Interviewer: How does a nanobody grip a surface where oily and aromatic side chains lie among arginines and a strand's polar backbone? That is the problem posed by this site on the UPF0102 protein Maqu_2464.

The target sequence is: MAREGSRKLGQHYEGVAARYLESKGIRIIERNVHNRGGEIDLIGMDAEALVFFEVRFRADGALVDPISSVSAVKQQRLVRAASFYLHRHGLWDRVSRIDVIGITPGHSSKYRIQWIKNAIQAD

The starting nanobody is: QVQLQESGGGLVQAGGSLRLSCAASGFTGIILFSGWYRQAPGKEREFVAAIFIGGDTDYADSVKGRFTISRDNAKNTVYLQMNSLKPEDTAVYYCAALATVGGLLYYYWGQGTQVTVSS

Backbone model:
Amino acid sequence: MAREGSRKLGQHYEGVAARYLESKGIRIIERNVHNRGGEIDLIGMDAEALVFFEVRFRADGALVDPISSVSAVKQQRLVRAASFYLHRHGLWDRVSRIDVIGITPGHSSKYRIQWIKNAIQAD
Amino acid sequence: QVQLQESGGGLVQAGGSLRLSCAASGFTGIILFSGWYRQAPGKEREFVAAIFIGGDTDYADSVKGRFTISRDNAKNTVYLQMNSLKPEDTAVYYCAALATVGGLLYYYWGQGTQVTVSS
């Protein structure tokens, strides 16, 4: 019961991100992908580009700072997970990118959503 | 920008060996995935071997035990050692890499090198 509540909250915010992205023209094709490189929250199509989304949420009035909240270690894990996904699905002819969706509670509104495109670059 | 240059192809007798090289240039050390693909006349391009950042490898079933992919990070060069070659290995071999440019992930392709295995 308690673990279901926490899982439901995580699924809720991924759902919020997915609906936001769909309203912006993204077609969501997969959620909660796990592979040898790590985990991917959402995968979608932005026209012909394949986009890997990292969803970040802070619950209690704390602002999400997507730049400071994605460490170099996390960035490398996301890139590795994306490369395994691309390899496994034979997607060598498709351009792709990694984006971050930041979600925080808004003042007088349900959520503040920040979409950062091309947020992860390999070093 | 990233450029990929294959070398090492040629004509070889069945049972022989070749070593293909793929030299990358244009950026310092940001190749996340490197691989070899091949295309025989009238066939679709097929996967041969891959090496991921961190060292993991993968191979097509048809080449396991005969081909070995390796990487020299200091030279930004990926190798495909091909042993016990068979006529059915005859194809144009393409080097490919997944790399970043301006925050995007692209596959880059070499021009290809011909490998011909005679019986």
């Amino acid at each position: 019961m308690a673990r279901e509540g926490s899982r439901k909250l995580g699924q809720h915010y991924e759902g919020v991100a997915a609906r936001y992205l769909e309203s912006k023209g993204i077609r969501i094709i997969e959620r909660n992908v796990h592979n040898r490189g790590g985990e991917i929250d959402l995968i979608g199509m932005d026209a012909e580009a394949l986009v890997f989304f990292e969803v970040r949420f802070r619950a209690d009035g704390a602002l999400v700072d997507p730049i400071s909240s994605v460490s170099a270690v996390k960035q490398q894990r996301l890139v590795r997970a994306a490369s395994f996904y691309l390899h496994r699905h034979g997607l060598w002819d498709r351009v792709s990118r990694i984006d971050v969706i930041g979600i925080t509670p808004g003042h007088s509104s349900k959520y503040r959503i920040q979409w950062i495109k091309n947020a992860i670059q390999a070093d | 920008q990233v450029q990929l240059q294959e070398s090492g192809g040629g004509l070889v007798q069945a049972g022989g060996s070749l070593r293909l090289s793929c030299a990358a240039s244009g950026f310092t050390g940001i190749i996340l995935f490197s691989g070899w693909y091949r295309q025989a006349p009238g066939k679709e391009r097929e996967f041969v071997a891959a090496i991921f950042i961190g060292g993991d490898t993968d191979y097509a079933d048809s080449v396991k035990g005969r081909f070995t992919i390796s990487r020299d990070n200091a030279k930004n060069t990926v190798y495909l050692q091909m042993n016990s070659l068979k006529p059915e290995d005859t194809a144009v071999y393409y080097c490919a890499a997944l790399a970043t440019v301006g925050g995007l992930l692209y596959y880059y392709w070499g021009q290809g090198t011909q490998v011909t295995v005679s019986s």

Designer: Every structure and change in binding here is computed, not measured. Numbering runs sequentially along each chain, without an antibody scheme. Initially, the binder's CDR2 meets the target helix around F84 and H87, while CDR3 lies along target V95 to R97. Each candidate makes one substitution in the running best.

Interviewer: Following G103E in CDR3, how does binding compare with the start?

Designer: It is predicted to be worse. The glycine sits at the fringe of target R97, N118, I120 and Q121, and the glutamate version cannot be placed reliably. There may be little room for a side chain.

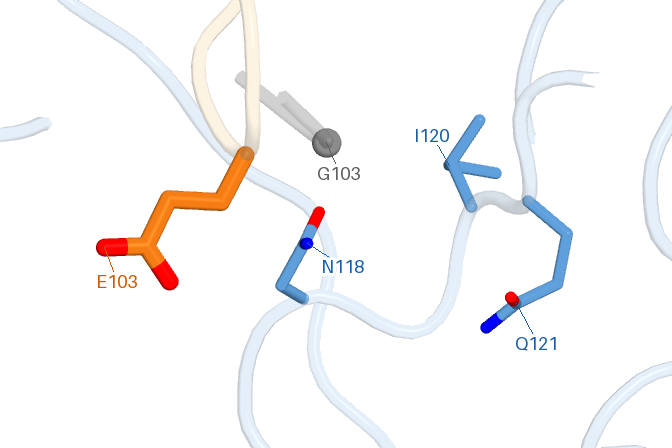
G103E near target N118, I120 and Q121, with the old side chain gray, the new one orange and target residues blue. Throughout, dashed lines are the polar contacts of just the one model drawn; only those that persist from model to model count as bonds in the text.

Interviewer: How would you categorise Y107V, also in CDR3?

Designer: As affinity-reducing, by prediction. Tyrosine rests against target L91 and W92, whereas valine reaches only W92, suggesting that the ring is needed to span both. Binder F33 and D56 also lose their packing against target H87 and F84, respectively.

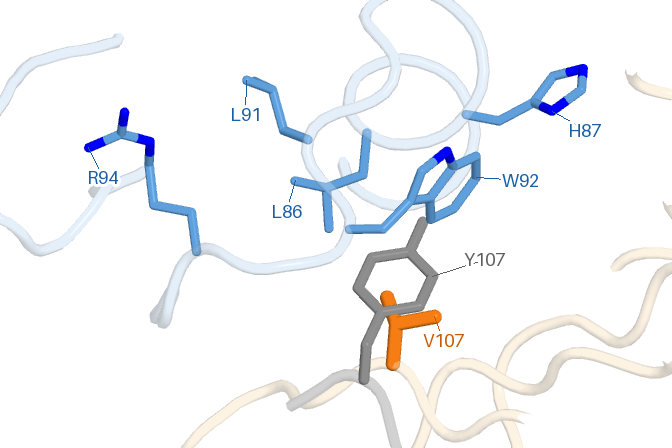
Y107V with target L86, H87, L91, W92 and R94.

Interviewer: After I30L in CDR1, does the nanobody bind more or less avidly?

Designer: Apparently neither; modelled binding looks unchanged. Isoleucine grazes target A122 and D123, and leucine only A122, so little seems to be at stake.

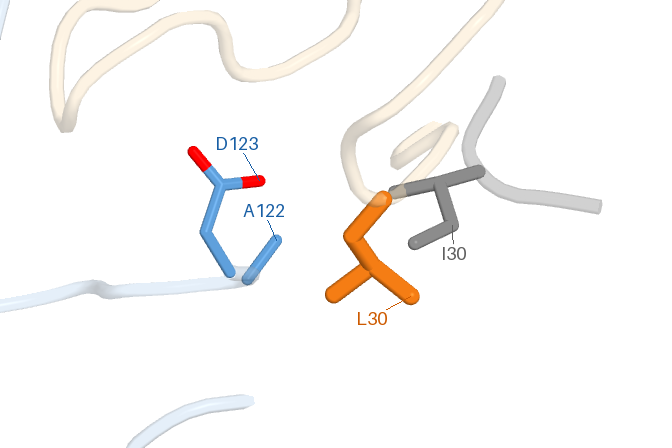
I30L beside target A122 and D123.

Interviewer: If we introduce L105D in CDR3, should we expect improvement?

Designer: No, expect a steep decline. Leucine packs against target S96 and R97, and its backbone hydrogen-bonds to that of S96. Aspartate yields no dependable structure, but burying a charge there would plausibly be costly.

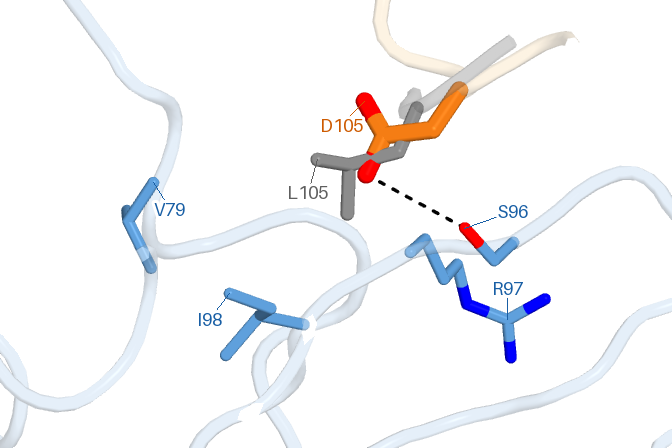
L105D with target V79, S96, R97 and I98.

Interviewer: How does binding shift, if at all, with L105V?

Designer: It shifts downward in the prediction. The placement is uncertain, so I cannot say whether the contacts with target S96 and R97 survive. Valine stays hydrophobic, but is shorter and branches nearer the backbone, which may fit less well.

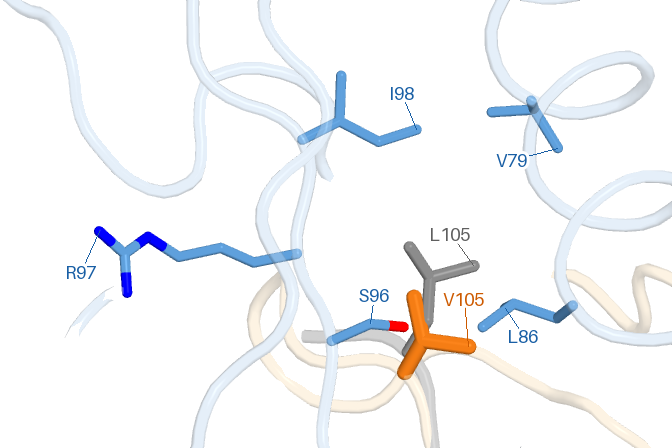
L105V among target V79, L86 and S96 to I98.

Interviewer: How does A50N in CDR2 compare with the running best?

Designer: It is predicted to bind comparably. A faint contact with target H87 gives way to one with F84 as the nanobody repositions. Binder F33 moves from target H87 to S83, binder Y37 from target W92 to H87, and binder F47 from target H87 to F84. These exchanges may cancel out.

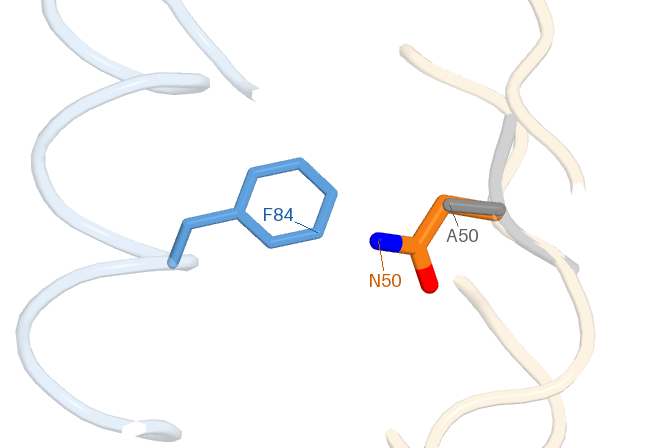
A50N near target F84, with the old binder laid onto the new pose.

Interviewer: Is L104Q in CDR3 affinity-enhancing, reducing or neutral?

Designer: Neutral, as computed. Leucine's packing against target V95 and R97 becomes glancing contact with V95, S96, R97 and N118, so that packing seems dispensable. The starting design remains the running best.

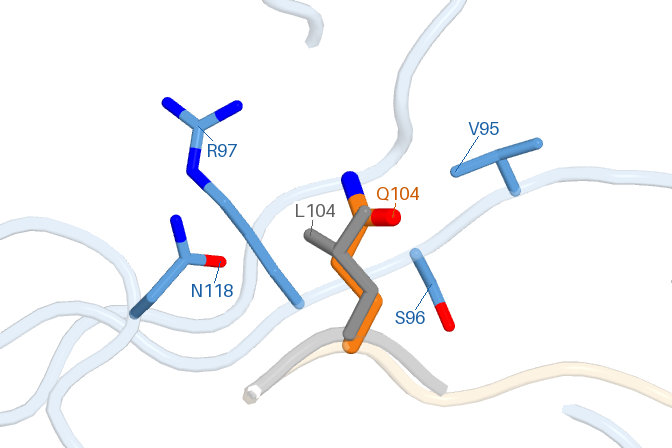
L104Q alongside target V95, S96, R97 and N118.

Interviewer: After T100I in CDR3, does it bind more or less avidly?

Designer: Far more avidly, the prediction says, and this becomes the running best. Threonine only brushes target A122, while isoleucine packs against both V79 and A122. Replacing a hydroxyl with more hydrocarbon probably buries these nonpolar residues better, outweighing the loss of binder D56's salt bridge to target R80.

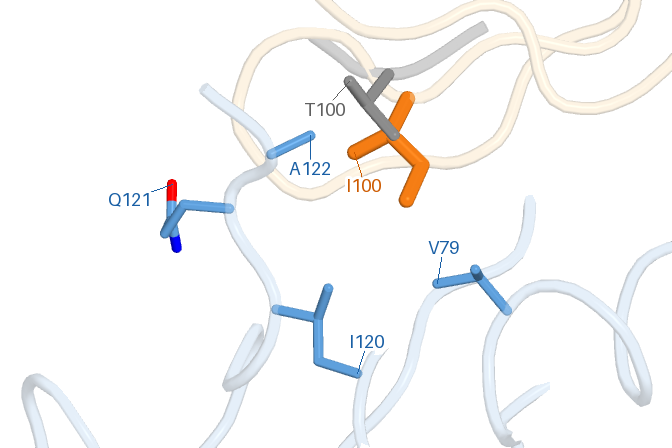
T100I with target V79, I120, Q121 and A122.

Interviewer: Should we expect D56E in CDR2 to improve on that?

Designer: No, expect no meaningful change. Both acids lean on target F84, and the longer glutamate adds a salt bridge to R80. Water may compete for those charges enough to offset the gain. The binder keeps D56.

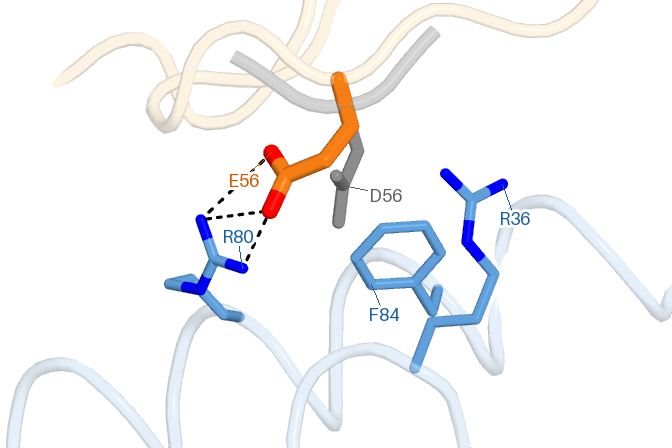
D56E near target R36, R80 and F84.

Interviewer: Which way, if any, does binding move with Y106S in CDR3?

Designer: Predicted binding moves upward, so serine joins I100 in the running best. Tyrosine packs against target V95, which serine hardly reaches, while binder D56 regains its salt bridge to target R80. A smaller residue may let the loop settle, though the contacts do not establish the cause.

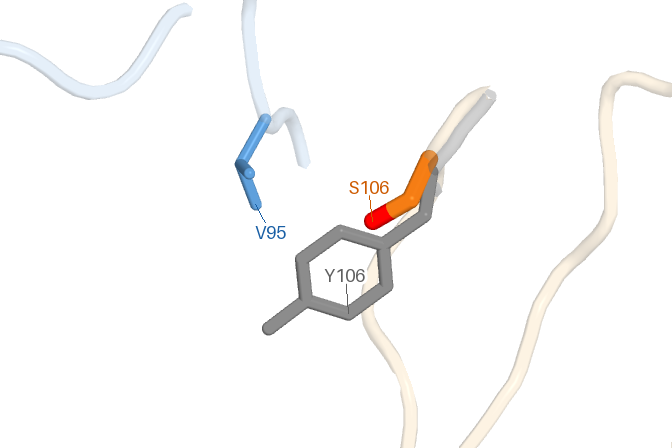
Y106S beside target V95.

Interviewer: Following L105Q, how does the candidate compare?

Designer: It is predicted to bind far worse. Leucine now nestles against target L86, S96, R97 and I98. Glutamine keeps the backbone bond and adds another hydrogen bond to S96, but loses L86 and R97. Neither that bond nor binder I100's new contact with target Q121 seems to repay putting an amide in hydrophobic surroundings.

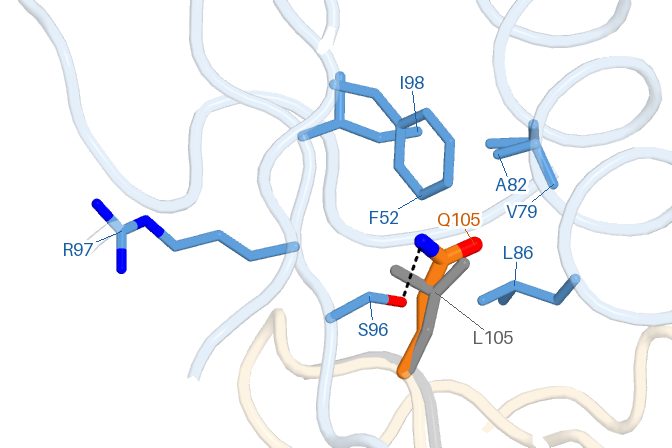
L105Q among target residues including L86, S96, R97 and I98.

Interviewer: And in which category is L105E?

Designer: Strongly affinity-reducing, by prediction. No trustworthy arrangement emerges to compare with leucine's. As with aspartate, the likely difficulty is stripping water from a charge, here beside target L86 and I98.

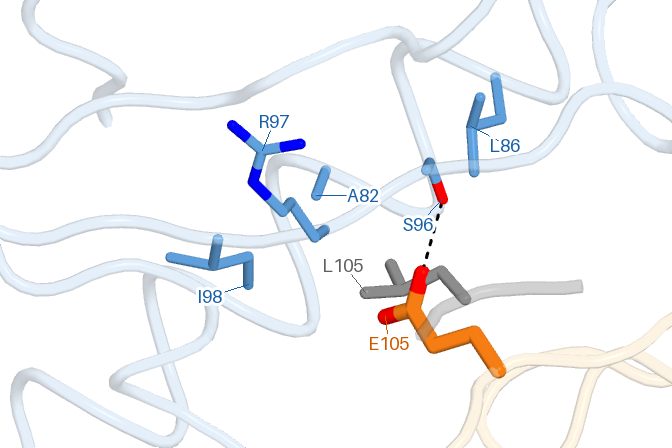
L105E with target A82, L86 and S96 to I98.

Interviewer: Does G54D in CDR2 make binding more or less avid?

Designer: Neither, in the model. Glycine just skims target R80 and aspartate forms a salt bridge with it, but binder I53 stops packing against that arginine. It looks like an even trade, and glycine stays.

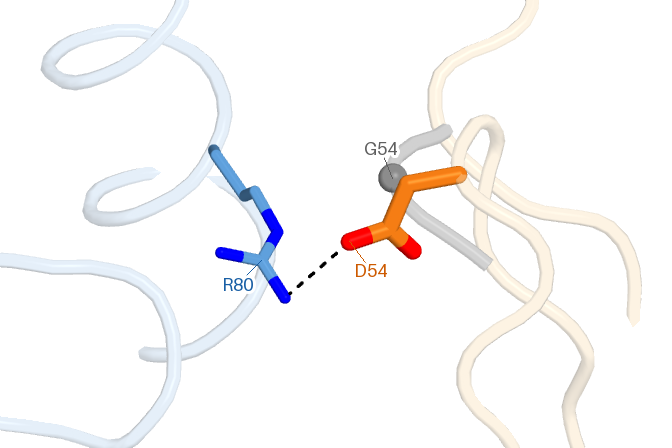
G54D beside target R80.

Interviewer: If we introduce L105W, should the binder improve?

Designer: No, expect a large decline. Tryptophan keeps the backbone bond and the packing against target L86, S96 and I98, losing R97 but reaching V79 and A82. Meanwhile, binder I100 loses target V79 and binder I53 loses target R80. The bulky ring may crowd the interface despite touching more of it.

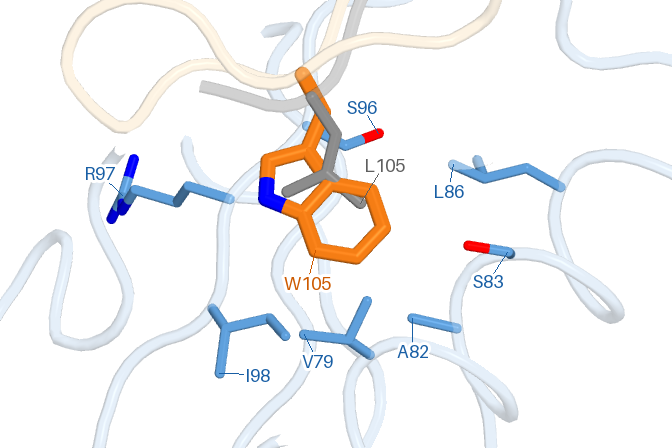
L105W among target V79, A82, S83, L86 and S96 to I98.

Interviewer: Can you tell me how binding shifts with F52Y in CDR2?

Designer: Sharply downward, as modelled. Phenylalanine lies against target S83, F84 and H87, but tyrosine meets Q76 and R80 as the nanobody moves. Binder L32, F33 and I53 lose contacts, although its Y37, F47 and G54 gain others. Perhaps the original niche cannot accommodate the added hydroxyl.

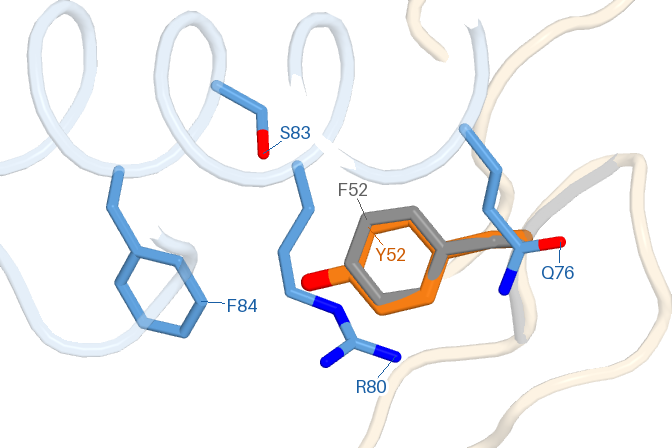
F52Y with target Q76, R80, S83 and F84, with the old binder laid onto the new pose.

Interviewer: How does I30P compare with the running best?

Designer: Its computed binding is comparable, and isoleucine stays. In this background either residue packs against target A122, so a modest nonpolar contact seems sufficient, even with proline's constrained backbone.

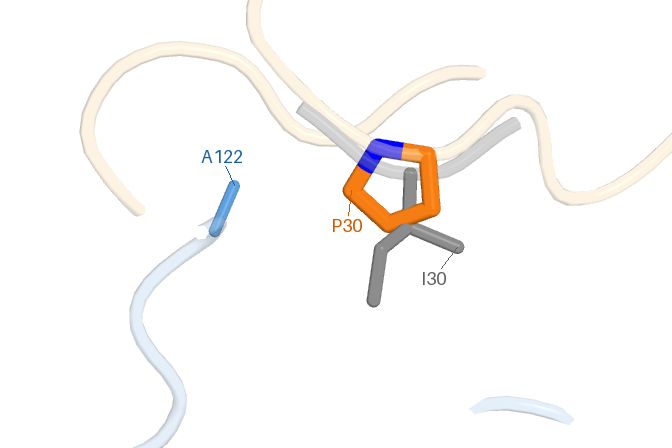
I30P beside target A122.

Interviewer: How would you categorise L104I?

Designer: As affinity-enhancing in the prediction, and it enters the running best. Leucine packs against target V95, while isoleucine only grazes V95 to R97 and N118. Binder G102 gains a backbone hydrogen bond to target N118, though binder I100 loses target V79. Branching nearer the backbone may favor a different loop shape.

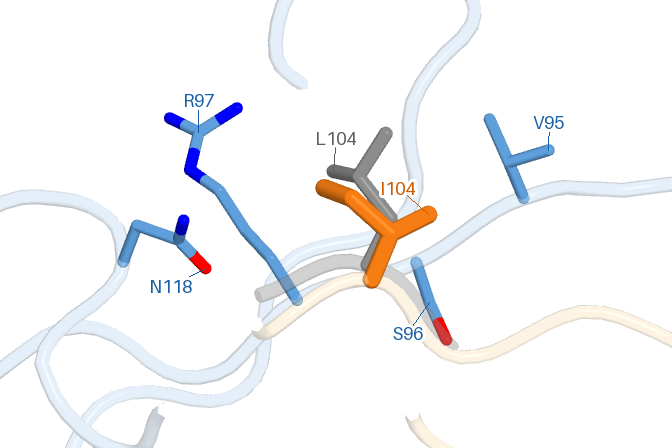
L104I alongside target V95, S96, R97 and N118.

Interviewer: After F52I, does the nanobody bind more or less avidly?

Designer: Far less avidly, by prediction. Isoleucine retains target F84 but gives up S83 and H87, suggesting that hydrophobicity cannot replace the flat ring. Binder L32 loses target S83, and binder G102 its bond to target N118. A salt bridge from binder D58 to target R88, and packing of binder I104 against target V95, apparently cannot compensate.

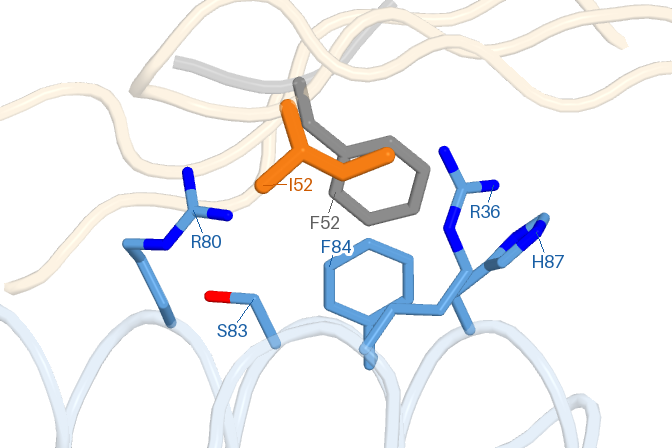
F52I with target R36, R80, S83, F84 and H87.

Interviewer: Which candidate ranks highest overall?

Designer: The one carrying T100I, Y106S and L104I. It is predicted to bind far better than the start, with a confidently modelled interface.

Its sequence is: QVQLQESGGGLVQAGGSLRLSCAASGFTGIILFSGWYRQAPGKEREFVAAIFIGGDTDYADSVKGRFTISRDNAKNTVYLQMNSLKPEDTAVYYCAALAIVGGILSYYWGQGTQVTVSS

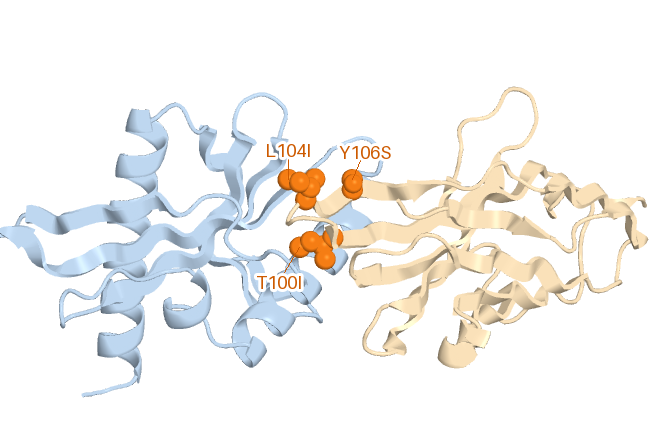
The final complex, with the target pale blue, the binder pale orange and the side chains that differ from the start as orange spheres.

Interviewer: What does this target want from a binder?

Designer: The predictions favor closely fitted nonpolar side chains supported by backbone hydrogen bonds. Binder position 105 wants leucine, lying against target L86 and I98 and pairing with the backbone of S96. Binder position 52 wants phenylalanine across target S83, F84 and H87, and binder position 107 prefers tyrosine to valine over target L91 and W92. Other contacts are untested by substitution, including binder F33, F47 and D58 around target H87, and binder Y37 and W109 against target W92.

Elsewhere in CDR3, the predictions favor isoleucine at 100 and 104, serine at 106 and glycine at 103, whose backbone bonds to target Q121 in the final model. Binder position 30 tolerates the nonpolar alternatives tried, and added salt bridges to target R80 bring no clear benefit by themselves. The substitutions to avoid most are charged, polar or oversized residues at binder position 105, and either a hydroxyl on the ring or loss of the ring at position 52.